Reading a Binder Surface, One Substitution at a Time

The target is the ribosome maturation factor RimP from Bacteroidota.

Target sequence: MEFRKRIEELLNEFLETRKDLFLIDLKFSAGDDITVILDGDNGVSLQDCLDASRAIEFNMDREEHDFSLQVMSAGLSEPLATPRQFAKNLGREIEVLLNDSEKIEGELAKVDEEKITLILRYRKPKDIGKGKVDVEEEKEIPYSEIKKALVTIKF

Starting binder design: DERRERRRIRVIEYRGGRRVRPGMANRTIRVIFRDRNRVAILEMRVDDEGNVRLTEEMNGSYSEEEFDEALDQLEEMHERILEELEEER

Predicted starting complex, target first:
């Protein structure tokens, strides 16, 4: 039985019983080290992480296979609030929640004393003709308009 | 209910034999719950000889209610781990 496929099956089975939870990231590293990061519609608790770890570990094949499993709650990164915190994350993808509840996601391209600049990348229909074009747009966002900002992980 | 810095570390070791199924591979299971001000970690390590080491750590800013709840959850998981390790008949 393929080890990684079994891990994925067990994780998916657990999440089907807990539709309020969802997977943020599943990584397999050298030596079959597994990292699972969870979040939920109302957050994730210690019990949720414990339950997920049990659903995986104690249902693995009893045949001998070395591995390590790490199950973690989301929110390991602190929200970004100050220019210094933003500056440490230049070039990373971030999600910004504005005071009017709009969410903007983009690459953090510049950090100034009073604002940040994101690069937004998306495809849109051409103004003329068929097909779509790739668009890069710079968006400047003053800190005063930011309610919350988090680094996101995209794979 | 007043928040305080609280710290607890508990290490429990079981030698191989009856309590752990023979022939289990090396395994490490770690559960990490962390938010801005606090962390709770459960680690189980099983070696080739079936020796088991459980480490429970709680650290950070907890209210009394939060701390007691986390303790209960870790103890419950500890009991579940022991049942699984001794389940083979």
């Amino acid at each position: 039985m393929e080890f990684r496929k079994r891990i994925e099956e067990l994780l998916n089975e657990f999440l089907e019983t807990r539709k309020d939870l969802f997977l943020i990231d599943l990584k397999f590293s050298a030596g079959d080290d597994i990292t699972v990061i969870l979040d939920g519609d109302n957050g994730v608790s210690l019990q949720d992480c414990l339950d997920a770890s049990r659903a995986i570990e104690f249902n693995m094949d009893r045949e001998e296979h070395d591995f390590s499993l790490q199950v973690m709650s989301a929110g390991l990164s602190e929200p970004l609030a100050t220019p210094r915190q933003f500056a440490k994350n230049l070039g990373r993808e971030i999600e910004v929640l504005l005071n009017d509840s709009e969410k903007i996601e983009g690459e953090l391209a510049k950090v100034d004393e009073e604002k940040i600049t994101l690069i937004l990348r998306y495809r849109k229909p051409k103004d003329i003709g068929k097909g779509k074009v790739d668009v890069e747009e710079e968006k400047e966002i003053p800190y005063s308009e930011i309610k919350k900002a988090l680094v996101t992980i995209k794979f | 209910d007043e928040r305080r810095e609280r710290r607890r570390i508990r290490v429990i070791e079981y030698r191989g034999g009856r309590r752990v199924r023979p022939g289990m591979a090396n395994r490490t299971i770690r559960v990490i719950f962390r938010d801005r001000n606090r962390v709770a970690i459960l680690e189980m390590r099983v070696d080739d000889e079936g020796n088991v080491r459980l480490t429970e750590e709680m650290n950070g800013s907890y209210s009394e209610e939060e701390f007691d709840e986390a303790l209960d959850q870790l103890e419950e998981m500890h009991e579940r781990i022991l049942e699984e390790l001794e389940e083979e008949r």

Every structure and every outcome below is computed, modelled at the binding interface rather than measured in a laboratory.

The starting design is the first incumbent. Its F33 sits on a binder strand and packs against S45, L46 and S73 of the target. What happens with F33Y, which keeps the ring but adds a hydroxyl?

Prediction: the design ranks lower, and the incumbent stays. The modelled complex is too uncertain for Y33's contacts to be read. A likely reason is that the added polar group suits this packed spot poorly.

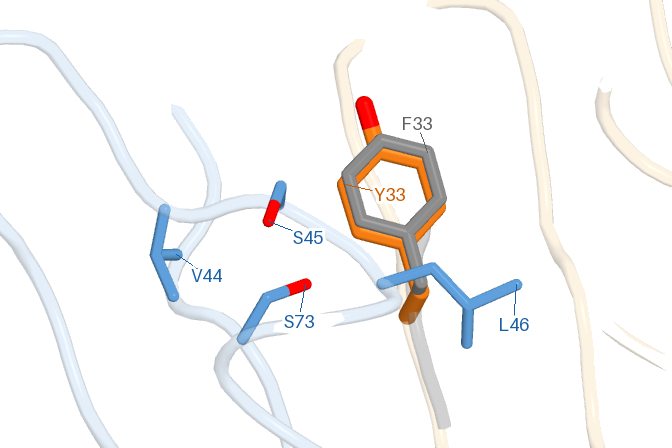
Close-up of F33Y, with the old side chain in gray, the new one in orange and target residues V44, S45, L46 and S73 in blue. Each close-up shows one of several predicted models, with close polar atoms joined by dashes; the text goes by what most predictions agree on, which may be fewer bonds.

Two substitutions come together next: V31I/R80D. On the strand, V31 packs on the target's C49 and L50. On the helix, R80 pairs with target D51 while lying close to the like-charged R54. Does a larger side chain plus a reversed charge help?

Prediction: the design ranks level with the incumbent, which stays. I31 keeps the contacts with C49 and L50, and D80 now forms a salt bridge with R54. One charge pairing replaces another, which may be why little changes, though the pair cannot be separated.

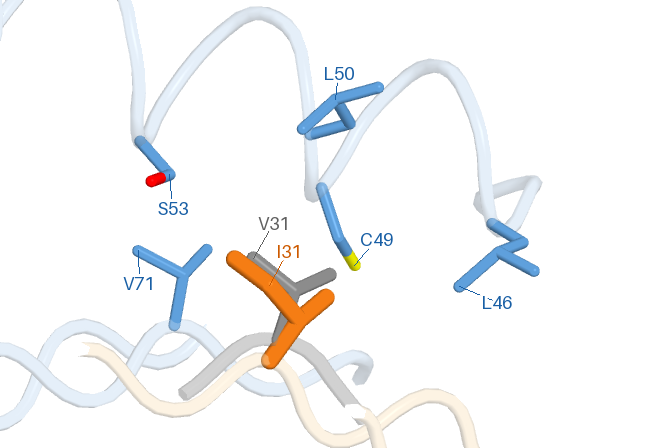
Close-up of V31I beside target residues L46, C49, L50, S53 and V71.

Now V31L/E84H, again on the starting design. V31 still packs on C49 and L50, while E84, on the helix, forms a salt bridge with target R54 and packs on F58. Can leucine and histidine take over?

Prediction: no real difference in rank, so the incumbent stays. L31 reaches V71 as well as C49 and L50, while H84 keeps F58 but loses the salt bridge. Perhaps the added packing offsets the lost charge pairing, but the two effects are not isolated.

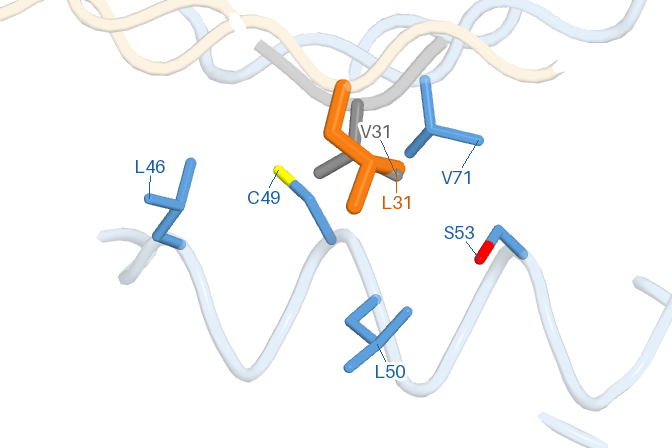
Close-up of V31L beside target residues L46, C49, L50, S53 and V71.

What if V31 is trimmed instead? V31A stands alone here, replacing the side chain that covers C49 and L50 with a much smaller one.

Prediction: this design ranks lower and is set aside. Its modelled placement is not dependable enough to list contacts. Alanine probably offers too little greasy surface for C49 and L50.

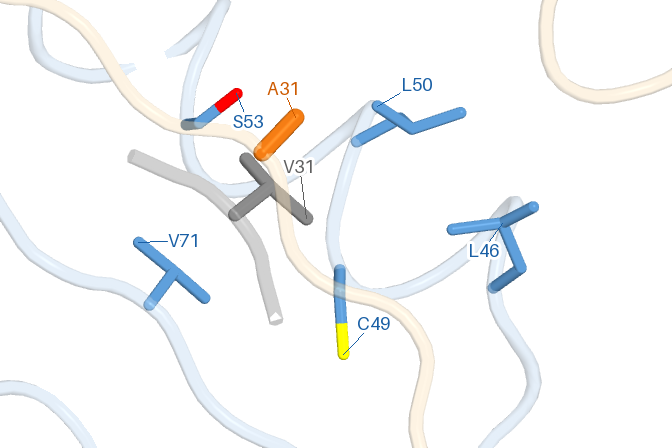
Close-up of V31A, laid onto the earlier design's pose, with target residues L46, C49, L50, S53 and V71.

V31L returns with a different partner in V31L/R36E. V31 has its usual neighbors; R36, in a loop, only grazes E78 of the target. Does leucine fare differently in this company?

Prediction: the design ranks lower, leaving the incumbent in place. No contacts can be read with confidence. Placing a negative charge near E78 may be unhelpful, but the pair does not show which substitution is responsible.

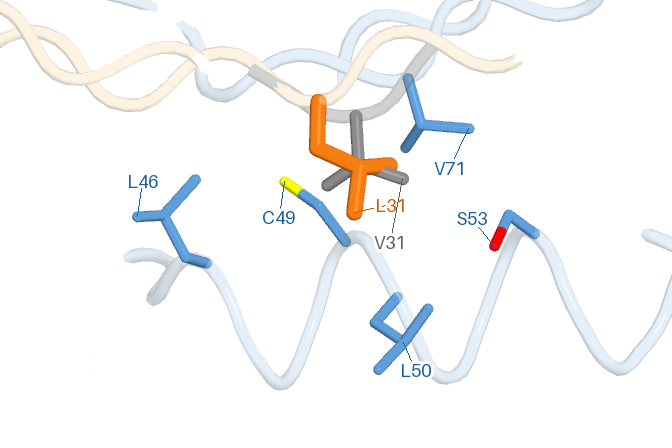
Close-up of V31L beside target residues L46, C49, L50, S53 and V71.

Consider E84 alone. In the incumbent it pairs with target R54 and packs on F58. What does E84R do, turning a negative side chain into a long positive one?

Prediction: it ranks far higher and becomes the new incumbent, so R84 is carried forward. R84 forms salt bridges with target E57 and D61. Nearby, binder R27 gains a hydrogen bond to the backbone of M60, and M77 and R80 pack on F58. The positive charge likely suits this acidic patch.

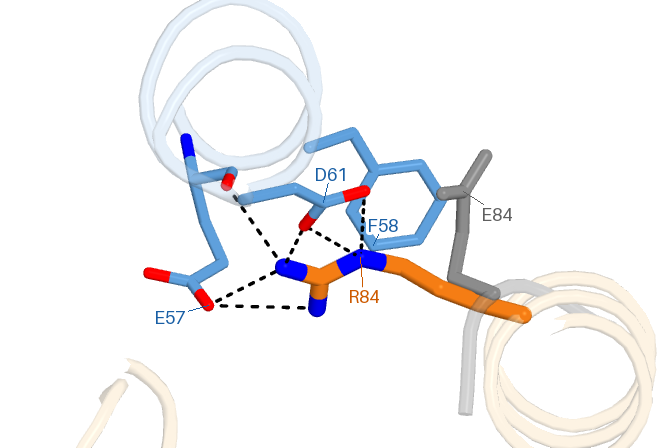
Close-up of E84R, the old binder laid onto the new pose, with target residues E57, F58 and D61.

With R84 in place, I29 on the strand packs on target E57 and L69, while D35 has no steady contact. How does I29Y/D35A fare, with a bulky ring at one position and a lost charge at the other?

Prediction: the design ranks far lower, and the incumbent stays. The complex cannot be placed reliably. Tyrosine's bulk may not fit beside E57 and L69, although D35A could also contribute.

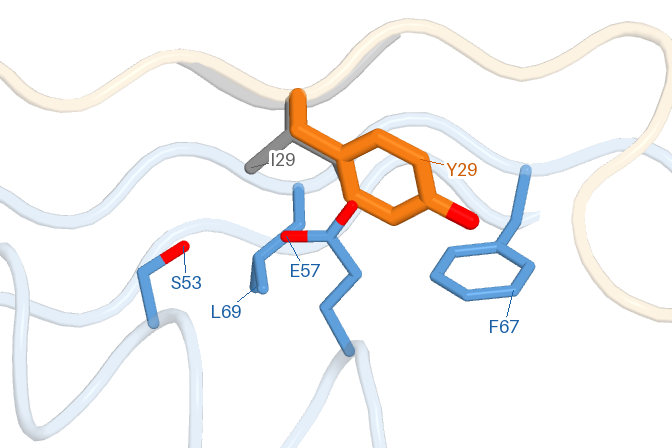
Close-up of I29Y beside target residues S53, E57, F67 and L69.

Back to F33, now packing on target S45 and L46. F33L keeps a greasy side chain but gives up the aromatic ring. Is that enough?

Prediction: no; the design ranks far lower and is dropped. Again there is no trustworthy placement to inspect. Together with the tyrosine result, this suggests that the spot favors a plain, nonpolar ring.

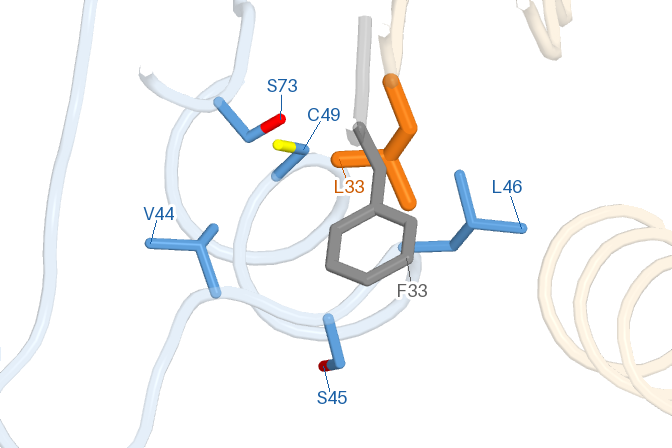
Close-up of F33L beside target residues V44, S45, L46, C49 and S73.

R84N/E88M changes two helix positions. R84 holds target E57 and D61 through salt bridges; E88 has no steady contact. Can a short neutral side chain and a greasy one serve here?

Prediction: the design ranks far lower, so both substitutions are discarded. The model gives no dependable contacts. Asparagine cannot supply arginine's positive charge, a plausible cause, but E88M is not tested separately.

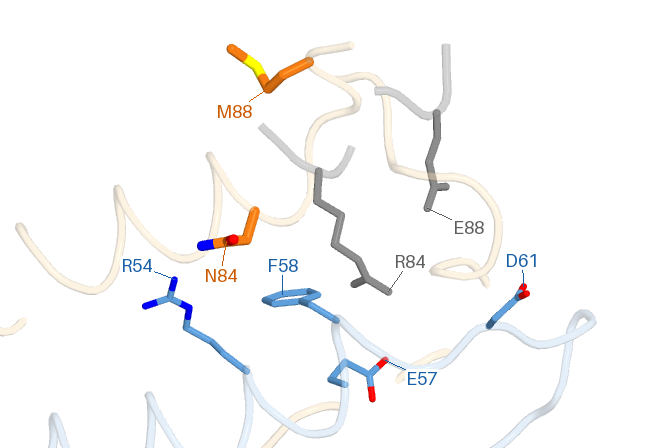
Close-up of R84N and E88M beside target residues R54, E57, F58 and D61.

R36Q/R84E restores the original glutamate at 84 and makes the loop residue neutral. R36 just brushes target L76, while R84 pairs with E57 and D61. What follows?

Prediction: the design ranks far lower; R84 and R36 remain in the incumbent. E84 merely grazes target R62, and Q36 has no steady contact. Binder R27 also loses its hydrogen bonds to the backbones of M60 and E63. Losing the charge match at 84 is the likelier cause, though the pair leaves some doubt.

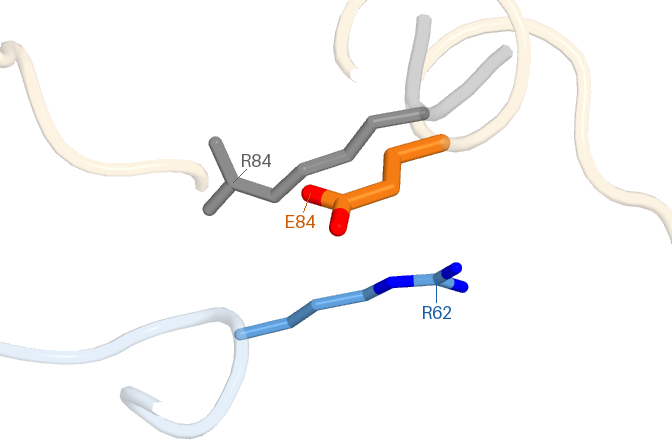
Close-up of R84E, the old binder laid onto the new pose, with target residue R62.

N26, near the start of the strand, packs on target D66. N26D is nearly the same size but negatively charged. Does size or charge matter more?

Prediction: the design ranks far lower, and N26 stays. Its contacts cannot be resolved with confidence. Since the shapes are so similar, repulsion between D26 and target D66 is a reasonable explanation.

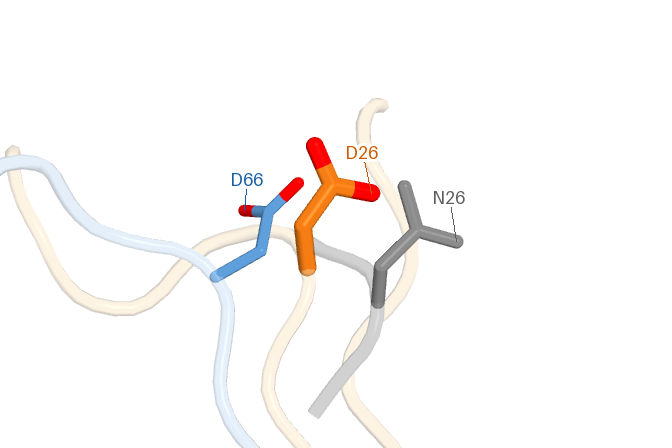
Close-up of N26D beside target residue D66.

T28S/Q73Y joins a trimmed strand residue to an enlarged helix residue. T28 packs on target S68 and shares backbone hydrogen bonds with F67 and L69; Q73 only skims Q47 and L50. What does the pair do?

Prediction: it ranks far higher and becomes the incumbent, carrying S28 and Y73 forward with R84. The binder shifts on the target. Y73 packs on L50, S53 and R54 and hydrogen-bonds to S53, while S28 keeps backbone pairing with L69. Binder R21 and R27 gain salt bridges with D66 and D33. Tyrosine's larger surface probably helps, but the pair alone cannot assign credit.

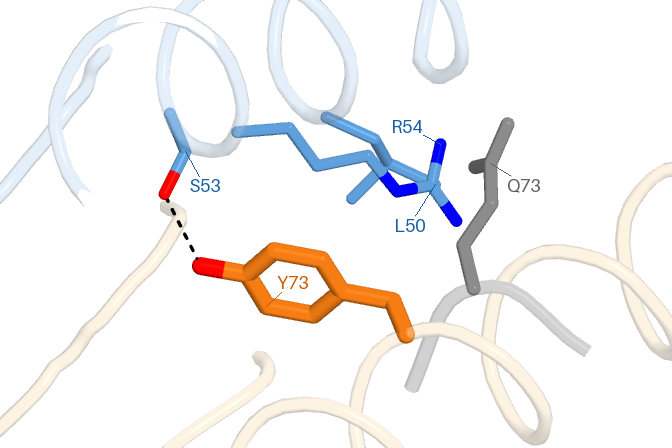
Close-up of Q73Y, the old binder laid onto the new pose, with target residues L50, S53 and R54.

After that shift, R84 packs on target R62 and E63 and forms a salt bridge with E63. Does R84L, which removes the charge, still matter?

Prediction: the design ranks level, and R84 stays. L84 packs on R62 without the salt bridge. In this new pose, nonpolar packing may be an adequate substitute for the charge.

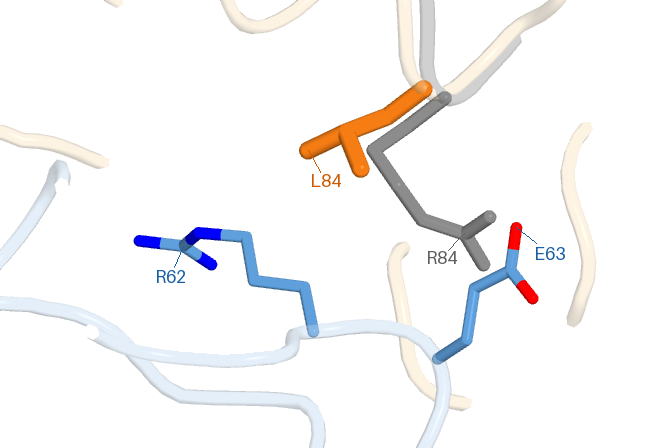
Close-up of R84L beside target residues R62 and E63.

I29 now packs on target E57. I29V makes the side chain slightly smaller while keeping it greasy and branched. Is the difference felt?

Prediction: hardly; the rank is about the same, and I29 remains. V29 lies only lightly against S53, E57 and L69, and Y73 loses its packing on R54. The small change in size likely explains the small effect.

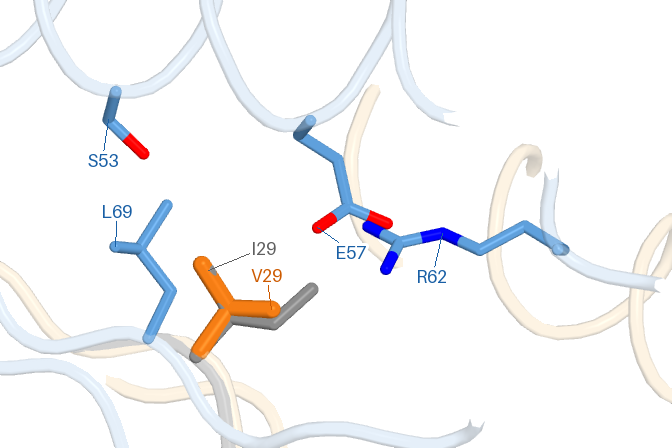
Close-up of I29V beside target residues S53, E57, R62 and L69.

Two like-charge pairings are tested in R36F/E87Q. Loop residue R36 lies near target R92, and helix residue E87 lies near target E63. What if both charges go?

Prediction: the design matches the incumbent without displacing it. F36 packs on target L76, and Q87 only skims E63. The contacts do not explain why easing both pairings brings no gain.

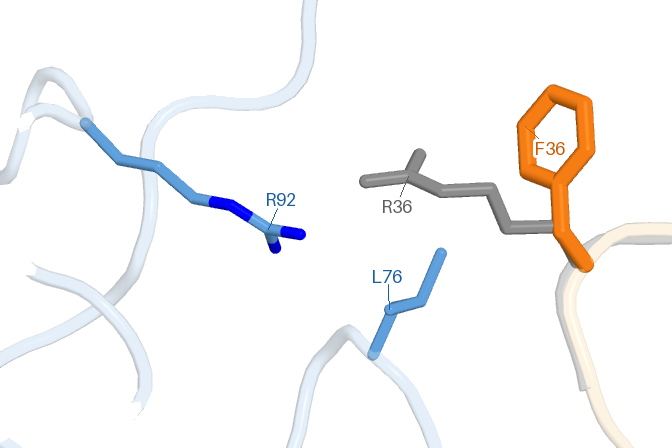
Close-up of R36F beside target residues L76 and R92.

R21, in a loop, forms a salt bridge with target D66. R21S swaps it for a short, neutral side chain. How much rests on that bridge?

Prediction: little, since the rank is about even; R21 stays. S21 only touches D66 lightly, but binder M24 now packs there. That neighboring contact may partly compensate.

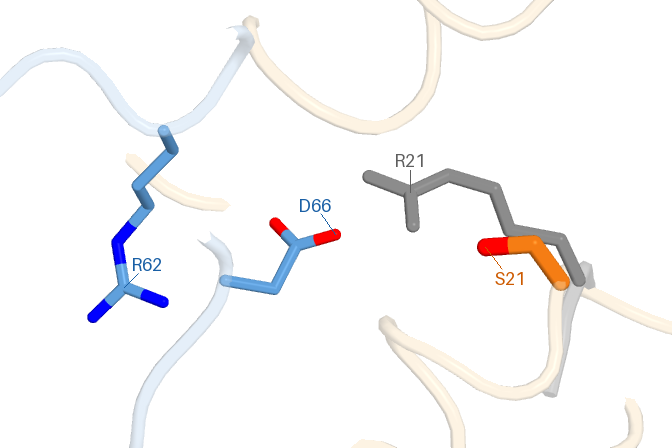
Close-up of R21S beside target residues R62 and D66.

E76 on the helix forms a salt bridge with target R54. E76Q keeps nearly the same shape but removes the charge. Does the contact survive?

Prediction: the design ranks about the same, and E76 is retained. Q76 hydrogen-bonds to R54 instead. A polar side chain of similar length appears sufficient here.

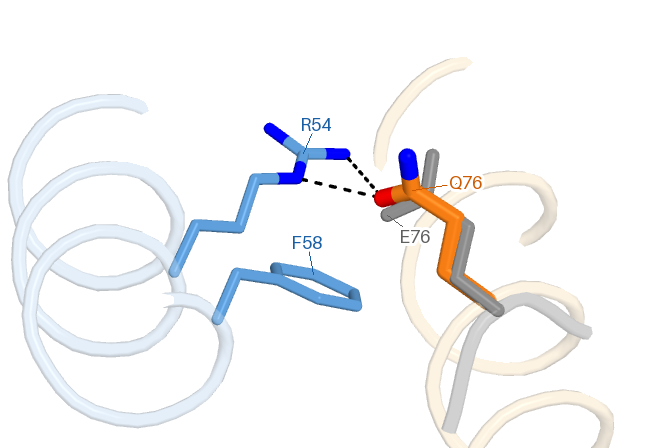
Close-up of E76Q beside target residues R54 and F58.

Finally, Y73G tests the tyrosine by itself. Y73 packs on target L50, S53 and R54 and hydrogen-bonds to S53; glycine has no side chain to do either. What is left?

Prediction: the design ranks far lower, so Y73 stays. G73 barely meets Q47, L50 and R54, and the binder shifts. R21 loses its salt bridge with D66, and E69 loses its contacts with Q47 and R54. Losing the ring's packing is the likely cause, though glycine can also loosen a helix.

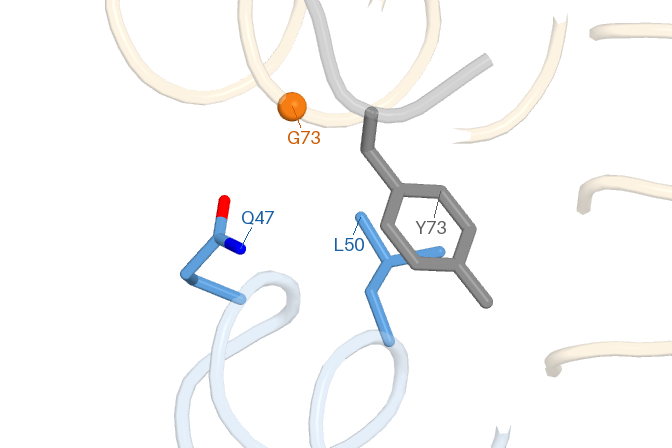
Close-up of Y73G, the old binder laid onto the new pose, with target residues Q47 and L50.

The overall best is therefore the incumbent carrying E84R, T28S and Q73Y, which ranks far higher than the starting design.

Final design: DERRERRRIRVIEYRGGRRVRPGMANRSIRVIFRDRNRVAILEMRVDDEGNVRLTEEMNGSYSEEEFDEALDYLEEMHERILERLEEER

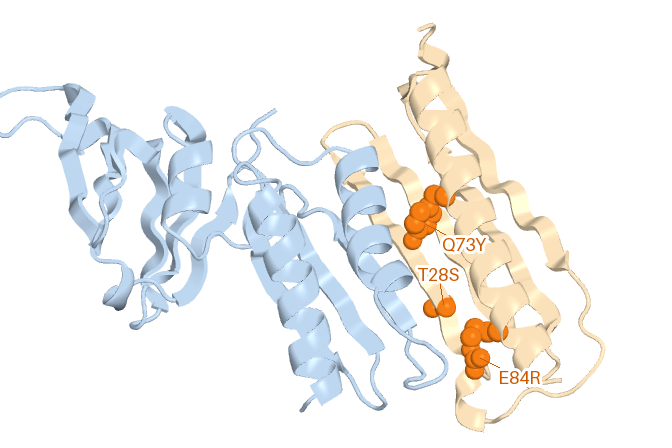
The whole final complex, with the target in pale blue, the binder in pale orange and the side chains that differ from the start as orange spheres.

What does this target want from a binder? The predictions favor a strand, binder residues 28 to 34, that pairs backbone to backbone with target residues 68 to 73. On that strand, position 33 favors phenylalanine over tyrosine or leucine, against S45 and L46. Position 31 needs more bulk than alanine against C49 and L50; isoleucine and leucine appear only in pairs, so their own effects are uncertain. Position 29 accepts isoleucine or valine, while tyrosine is doubtful. At 26, avoid a negative charge facing D66.

On the helix, position 73 favors tyrosine over glycine, against L50, S53 and R54; its advantage over glutamine is seen only alongside T28S. Position 84 first favors arginine over glutamate, near E57 and D61, but leucine does equally well once the pose has shifted. Position 76 needs only a polar partner for R54, and position 21 tolerates serine. The broad advice is to fill the greasy spots with well-sized side chains, match charge where the target is acidic, and recheck each contact whenever the pose moves.